A nanobody against a phage-type lysozyme

The surface this nanobody covers on a phage-type lysozyme from Imparidentia combines loops, a short stretch of strand and parts of several helices. It offers hydrophobic side chains, acidic and basic groups, and exposed backbone available for hydrogen bonding.

Target sequence: MAWLTASEVDRIKAQLKVDEGFDDKIYLDSVGLRTFGIGHLIKEGDPEYKLEVGTSIGQDRIDSAFVQDFNEAAALTKEIYPECETWPSEVKEIIVNMAFNLGGRLKGFKNLAKALEKRNWTTAADEMKNSKWYGQVKSRGERLVSRMRAVKDK

Starting nanobody sequence: EVQLVESGGGLVQPGGSLTLSCAASGFTFKFYLVAWYRQAPGKKRELVAGIFRDGSTFYMDSVKGRFTISRDNAKNSVYLQMNSLRAEDTAVYYCAALGFRSTPEGVYWGQGTLVTVSS

Modelled complex:
């Protein structure tokens, strides 16, 4: 997170809250993983690990889980793209949003990585669109691709 | 080319043990949540156990205390140690590499390895 400004962090978090589902109860996601809040996956060691589906989770815990998950997405972005702190803010925000959604799948976007390294934002948008991920996300994918294509900073 | 290859399945008597392995090629497991699923004949595929990028784990109640998931990032592999096997554990076991907030279409799946526990 040290590689992101406070303004960048605020904008990314605000957009993620809109882009992710929200549930103040524990539920099963589409692949059977126990989840709550803003897409937080429950794991051994979490206070919620032994709690049942349908259990209500307080807002303070939802907020702290989201902050933890955001920090993990930002760290993953830096690990995949060591040069990311030099990117225009718009590019940083787009890619961290994708990292939050995709996790490690983001590493598989090899041609996107090449385009980002060359700072070719139009090609980056093309590669984002040329993916199974794009077909899986609806308006989120369209918005992120449009934003990437519109980046004018060299 | 992304591939997940499971191995170690076989026929075992109740109470026996097996170790399943899942090796990845074409991508690096260390960035993924990796999980084992199983599908018994005529049943839906069900989650068994998973291991997060940081090594944190989870298990379904039916296997807690009997199964242990582990990862070896240097070998790009994940393992499922299955002890005290029961007839109900008979299934095809699949290794899956999951993103953080994946849909079923975004999951990389292996081809499966058959485990048969016969009484």
């Amino acid at each position: 997170m040290a590689w992101l400004t406070a303004s960048e962090v605020d904008r990314i978090k605000a957009q993620l809250k809109v882009d992710e589902g929200f549930d103040d109860k524990i539920y099963l996601d589409s692949v059977g993983l126990r989840t709550f809040g803003i897409g937080h996956l429950i794991k051994e060691g979490d206070p919620e690990y032994k709690l049942e589906v349908g259990t209500s989770i307080g807002q303070d815990r939802i907020d702290s889980a989201f902050v933890q998950d955001f920090n993990e997405a930002a760290a993953l972005t830096k690990e995949i793209y060591p040069e990311c702190e030099t990117w225009p803010s718009e590019v940083k925000e787009i890619i961290v949003n994708m990292a939050f959604n995709l996790g490690g799948r983001l590493k598989g976007f090899k041609n996107l990585a090449k385009a980002l390294e060359k700072r070719n934002w139009t090609t980056a948008a093309d590669e984002m669109k040329n993916s199974k991920w794009y077909g899986q996300v609806k308006s989120r994918g369209e918005r992120l691709v449009s934003r990437m294509r519109a980046v004018k900073d060299k | 080319e992304v591939q997940l290859v499971e191995s170690g399945g076989g026929l075992v008597q109740p109470g026996g043990s097996l170790t399943l392995s899942c090796a990845a090629s074409g991508f690096t497991f260390k960035f993924y949540l990796v999980a084992w699923y199983r599908q018994a004949p005529g049943k839906k595929r069900e989650l068994v156990a998973g291991i997060f990028r940081d090594g944190s784990t989870f298990y379904m109640d039916s296997v807690k205390g009997r199964f242990t998931i582990s990862r070896d990032n240097a070998k790009n592999s994940v393992y499922l140690q299955m002890n005290s096997l029961r007839a109900e554990d008979t299934a095809v076991y699949y290794c899956a590499a999951l993103g953080f907030r994946s849909t079923p279409e975004g999951v990389y799946w292996g081809q499966g390895t058959l485990v048969t526990v016969s009484s």

All structures and binding outcomes here are computed predictions, not measurements. Residues are numbered sequentially along each chain, not by an antibody scheme. Each mutant is made from, and compared with, the best design so far, called the template.

At the start, the binder's CDR1 lies against target Leu76, Glu79 and Lys107, and CDR2 runs along target Leu41, Lys43, Glu44 and Tyr49. CDR3 reaches target Asp69 and the segment around target Asn101, while framework residues meet target Val31 and Leu33.

1. Gly106 to Pro, in CDR3, comes out far ahead of the starting design in the prediction. The glycine grazes target Arg105 and Gln136, and the proline only brushes target Val31. Elsewhere, binder Phe100 gains packing against target Asn101 and Leu102, and binder Ser102 gains a hydrogen bond to that asparagine, although hydrogen bonds to the backbone of target Leu102 and Gly104 disappear. Proline restricts backbone rotation, so it may help by shaping the loop. This mutant becomes the template.

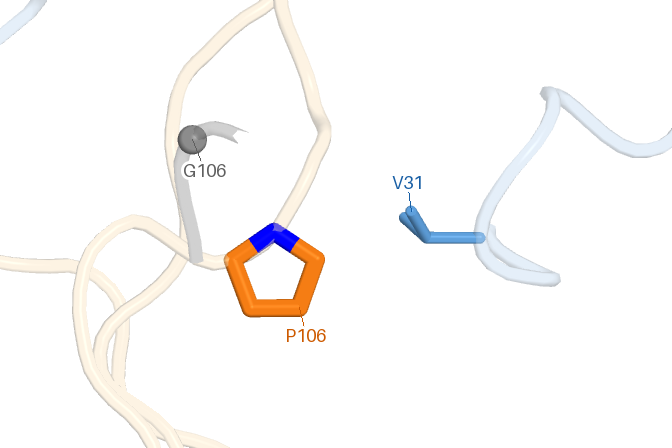
Gly106 to Pro near target Val31, with the old binder laid onto the new pose, the old residue gray, the new orange and the target blue. The close-ups each come from a single predicted structure, whose polar contacts are dashed; the discussion ignores those that don't recur across predictions.

2. Phe31 to Gln, in CDR1, falls far behind the template in the prediction. The phenylalanine rests against target Leu76, Glu79, Gly104 and Lys107, and its backbone hydrogen-bonds to that of the glycine. The mutant cannot be placed reliably on the target. A flexible polar amide is probably a poor substitute for a ring covering leucine and the carbon stems of charged side chains.

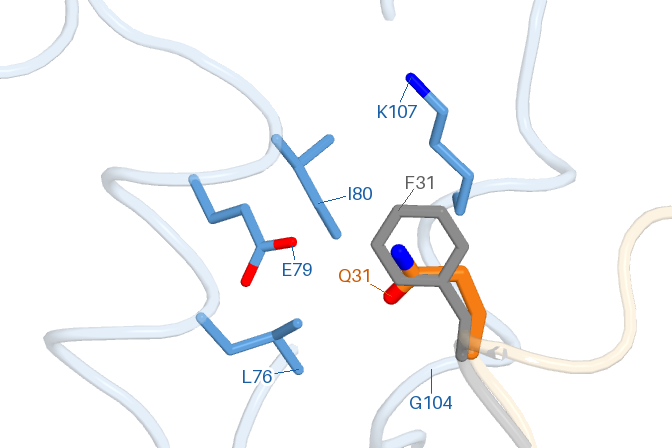
Phe31 to Gln, laid onto the earlier pose, with target Leu76, Glu79, Ile80, Gly104 and Lys107.

3. With Phe58 to Tyr, in CDR2, the mutant comes out behind in the prediction. Either ring lies against target Leu33, so the contacts do not explain the difference. The added hydroxyl may be awkward to accommodate.

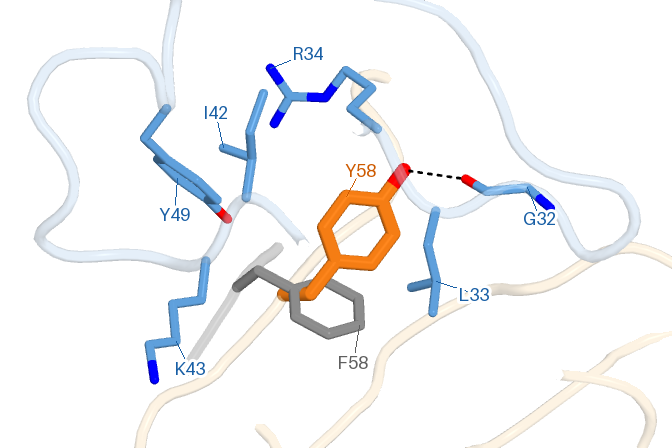
Phe58 to Tyr beside target Leu33, Arg34, Lys43 and Tyr49.

4. The prediction puts Ser56 to Gln, also in CDR2, far behind. The serine sits against target Lys43, whereas the mutant has no dependable modelled position. Both side chains are polar, which suggests that glutamine's length is the difficulty, perhaps because it disturbs the hydrogen bonds between neighbouring binder Thr57 and target Glu44.

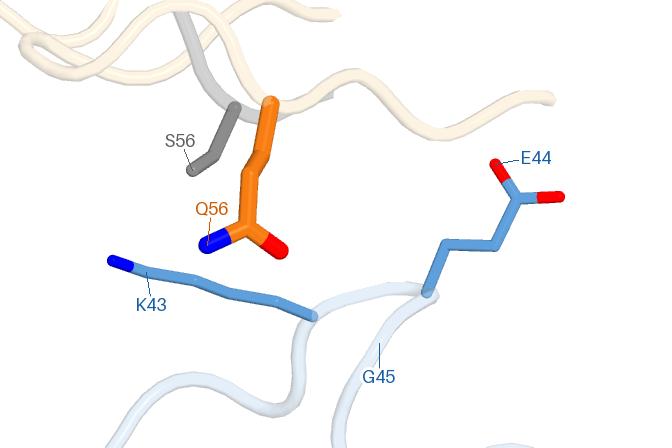
Ser56 to Gln alongside target Lys43, Glu44 and Gly45.

5. Binder Phe100 to Asn, in CDR3, comes out far behind in the prediction. In the template, the ring spans target Leu41 and the stretch from Asn101 to Gly103. With asparagine, no convincing complex emerges. The smaller, polar side chain presumably cannot supply the broad nonpolar face that joins these two parts of the site.

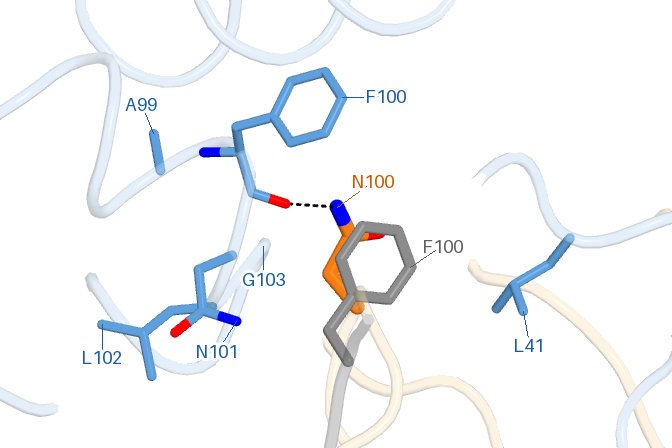
Binder Phe100 to Asn, with target Leu41 and the segment from Ala99 to Gly103.

6. Phe52 to Gln, in CDR2, leaves the mutant far behind in the prediction. The phenylalanine packs against target Leu41 and Lys43, and after the replacement the binder's placement is uncertain. Leucine and the carbon chain of lysine both suit a hydrophobic partner, so lost nonpolar packing is a likely cause.

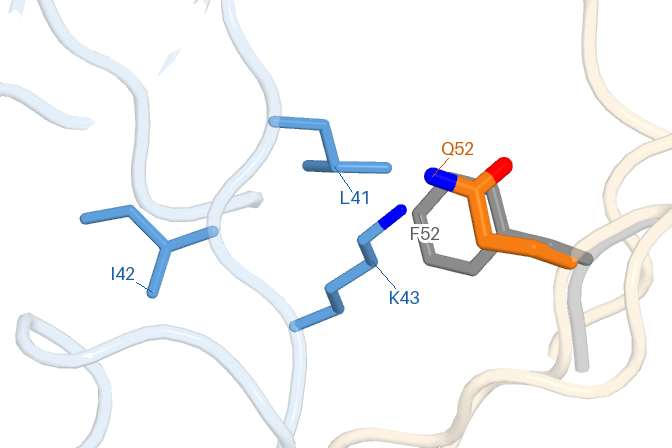
Phe52 to Gln next to target Leu41, Ile42 and Lys43.

7. Arg101 to Tyr, in CDR3, ends up far behind in the prediction. The arginine forms a salt bridge with target Asp69, hydrogen-bonds to the backbone of target Gly39 and Phe100, and lies against target Glu20. The mutant yields no trustworthy pose. Tyrosine is also large, but it lacks the positive charge and multiple hydrogen-bond donors that this site appears to need.

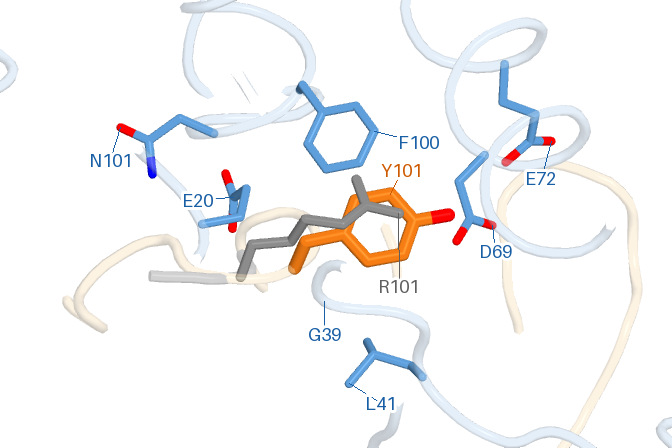
Arg101 to Tyr among target Glu20, Gly39, Asp69 and Phe100.

8. Pro104 to Gly, in CDR3, comes out behind in the prediction. The proline packs against target Asp29 and Val31, while glycine only skims Ser30 and Val31. Binder Arg101 gains contacts, but binder Phe31 loses its packing with target Glu79, as does binder Arg53 with target Leu76. Removing the ring may cost both local packing and loop stiffness.

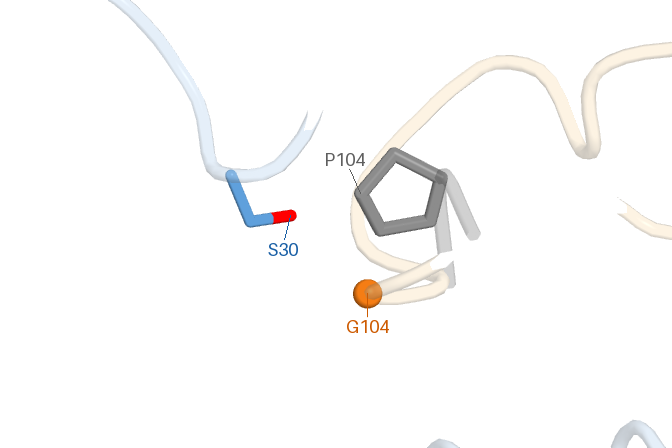
Pro104 to Gly near target Ser30, with the old binder laid onto the new pose.

9. For binder Leu33 to Asn, in CDR1, the prediction places the mutant far behind. The leucine makes only glancing contact with target Leu33 and Leu41, and asparagine still grazes the latter. Binder Ser102 switches its hydrogen bond from target Asn101 to Glu20, and binder Phe31 and Thr103 lose packing with target Glu79 and Gln136, respectively. The direct contacts hardly explain so large an effect; the leucine may instead support the surrounding binder loops.

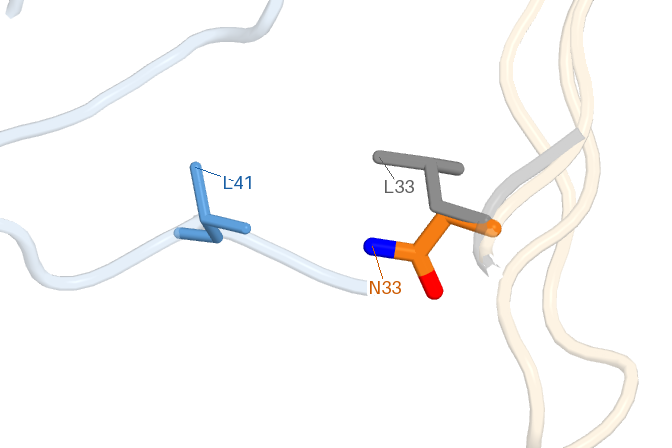
Binder Leu33 to Asn near target Leu41, with the old binder laid onto the new pose.

10. Phe58 to Val, in CDR2, comes out far ahead in the prediction. Where the ring leans on target Leu33, valine packs against target Lys43 and Tyr49. Binder Asp54 is no longer close to the like charge of target Glu72, though binder Phe31 loses its backbone hydrogen bond to target Gly104 and binder Arg53 its packing with target Leu76. Taken with the tyrosine result, this suggests that a compact hydrophobic group lets CDR2 settle better than an aromatic ring does. The mutant, carrying Val58 and Pro106, becomes the template.

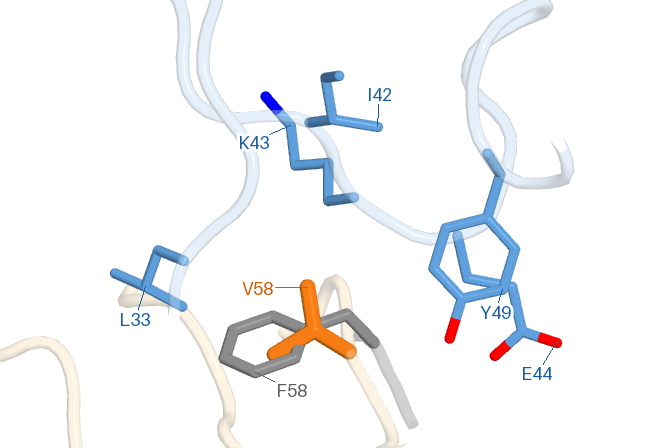
Phe58 to Val beside target Leu33, Lys43, Glu44 and Tyr49.

11. Arg101 to Thr, in CDR3, lands far behind the new template in the prediction. The arginine there still engages target Asp69 and the backbone of target Gly39 and Phe100, while the mutant has no reliable placement. Threonine is short and neutral. Since bulky tyrosine also fares poorly, the site probably depends on reach, charge and hydrogen bonding together.

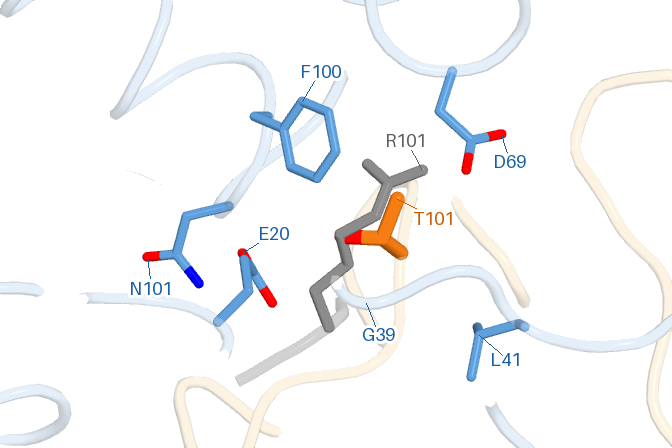
Arg101 to Thr among target Glu20, Gly39, Asp69 and Phe100.

12. Binder Phe100 to Tyr comes out behind in the prediction. The new CDR3 ring keeps contact with target Leu41, Leu102 and Gly103 but loses Asn101, and binder Val58 no longer packs against target Tyr49. The setback is smaller than with asparagine, suggesting that the ring preserves much of the fit while the hydroxyl perturbs it.

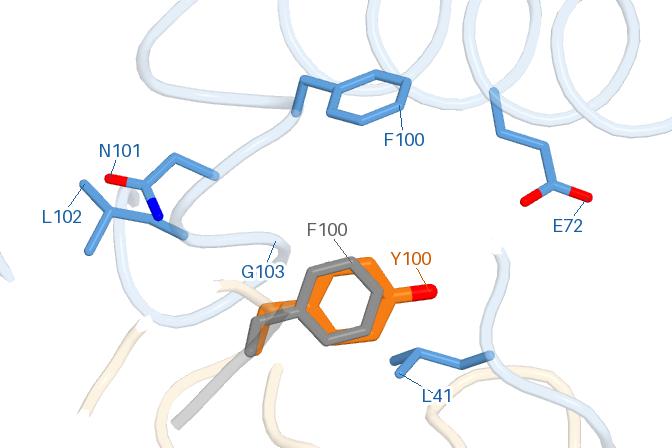
Binder Phe100 to Tyr, with target Leu41, Glu72, Asn101, Leu102 and Gly103.

13. At the same binder position, Phe100 to Pro falls far behind in the prediction. The template's packing across target Leu41 and Asn101 to Gly103 gives way to a complex too uncertain to interpret. Proline is nonpolar, but it probably lacks the necessary reach and may also bend the backbone beside binder Arg101.

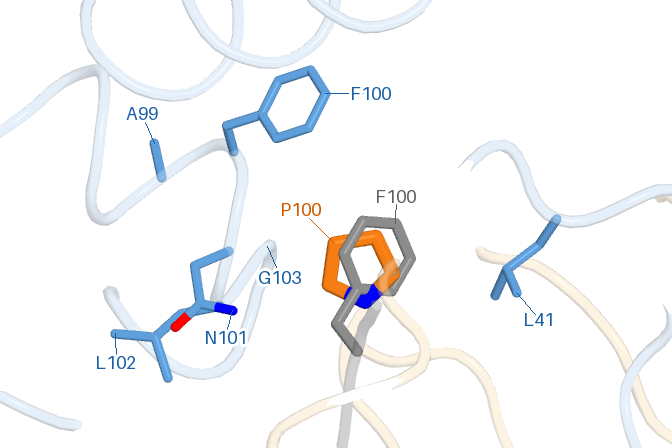
Binder Phe100 to Pro, with target Leu41 and the segment from Ala99 to Gly103.

14. Pro104 to Gly, now made in the template carrying Val58, again comes out behind in the prediction. Here the proline only brushes target Ser30 and Val31. Glycine adds a backbone hydrogen bond to that serine, and binder Tyr37 gains packing against the valine. These gains do not explain the outcome, but greater CDR3 flexibility would fit the result in both templates.

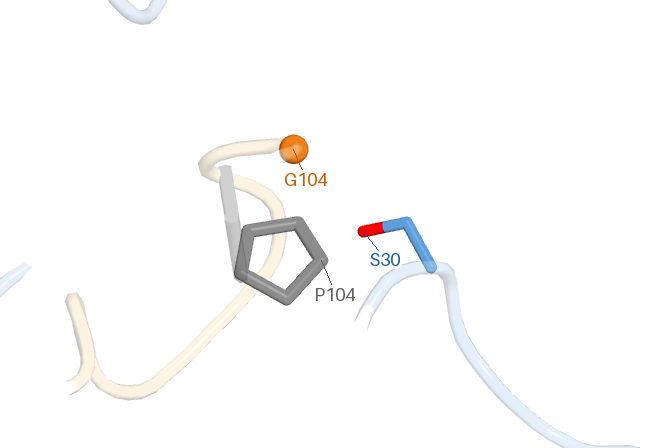
Pro104 to Gly beside target Ser30, with the old binder laid onto the new pose.

15. Glu105 to Ser, in CDR3, comes out about level with the template in the prediction. The glutamate lightly touches target Ser30 and Val31, while the serine's backbone hydrogen-bonds to target Gln136. Neither side chain seems to contribute much, and the replacement is not carried forward.

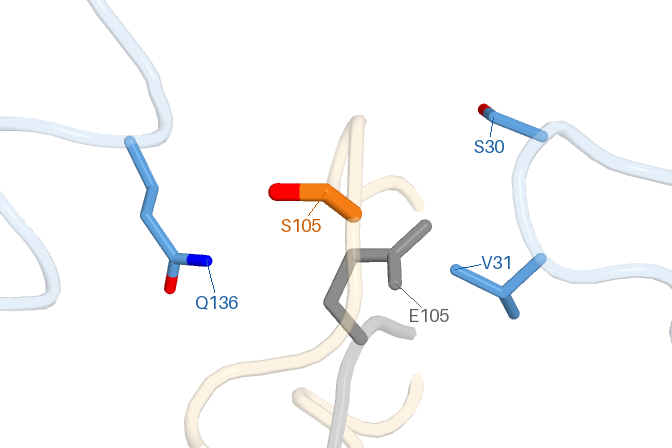
Glu105 to Ser near target Ser30, Val31 and Gln136.

The best design overall is mutant 10, which combines Gly106 to Pro with Phe58 to Val. It comes out far ahead of the starting nanobody in the prediction, and its interface is modelled with confidence.

Final nanobody sequence: EVQLVESGGGLVQPGGSLTLSCAASGFTFKFYLVAWYRQAPGKKRELVAGIFRDGSTVYMDSVKGRFTISRDNAKNSVYLQMNSLRAEDTAVYYCAALGFRSTPEPVYWGQGTLVTVSS

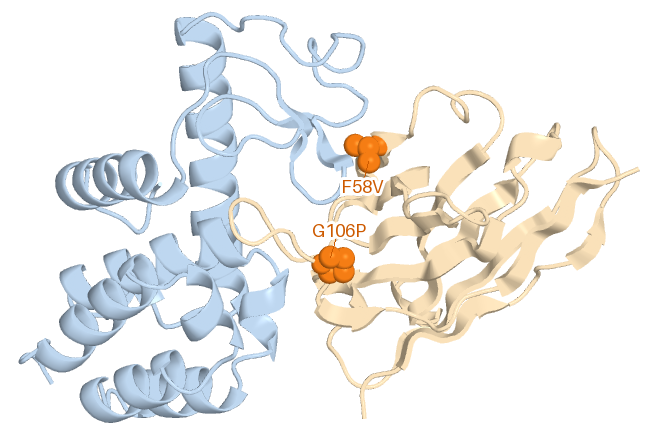
The whole final complex, with the target pale blue, the binder pale orange and the replaced side chains, Val58 and Pro106, as orange spheres.

Against this target, the predictions favor a charged anchor supported by aromatic packing. Binder Arg101 supplies the long, positive side chain that reaches target Asp69 and nearby backbone. Phenylalanine is preferred at binder position 31, over target Leu76, and at binder positions 52 and 100, which both meet target Leu41. Along target Lys43, compact residues fare best, with serine at binder position 56 and valine at 58. Prolines at binder positions 104 and 106 and leucine at 33 are also favored, probably for their effect on loop shape, while position 105 accepts glutamate or serine.

The predictions argue against polar amides in place of the binder's interface phenylalanines or its Leu33, and against neutral substitutes such as tyrosine or threonine for its Arg101. They also disfavor glutamine at binder position 56, an aromatic ring at 58, proline or, less severely, tyrosine at 100, and glycine at 104 or 106.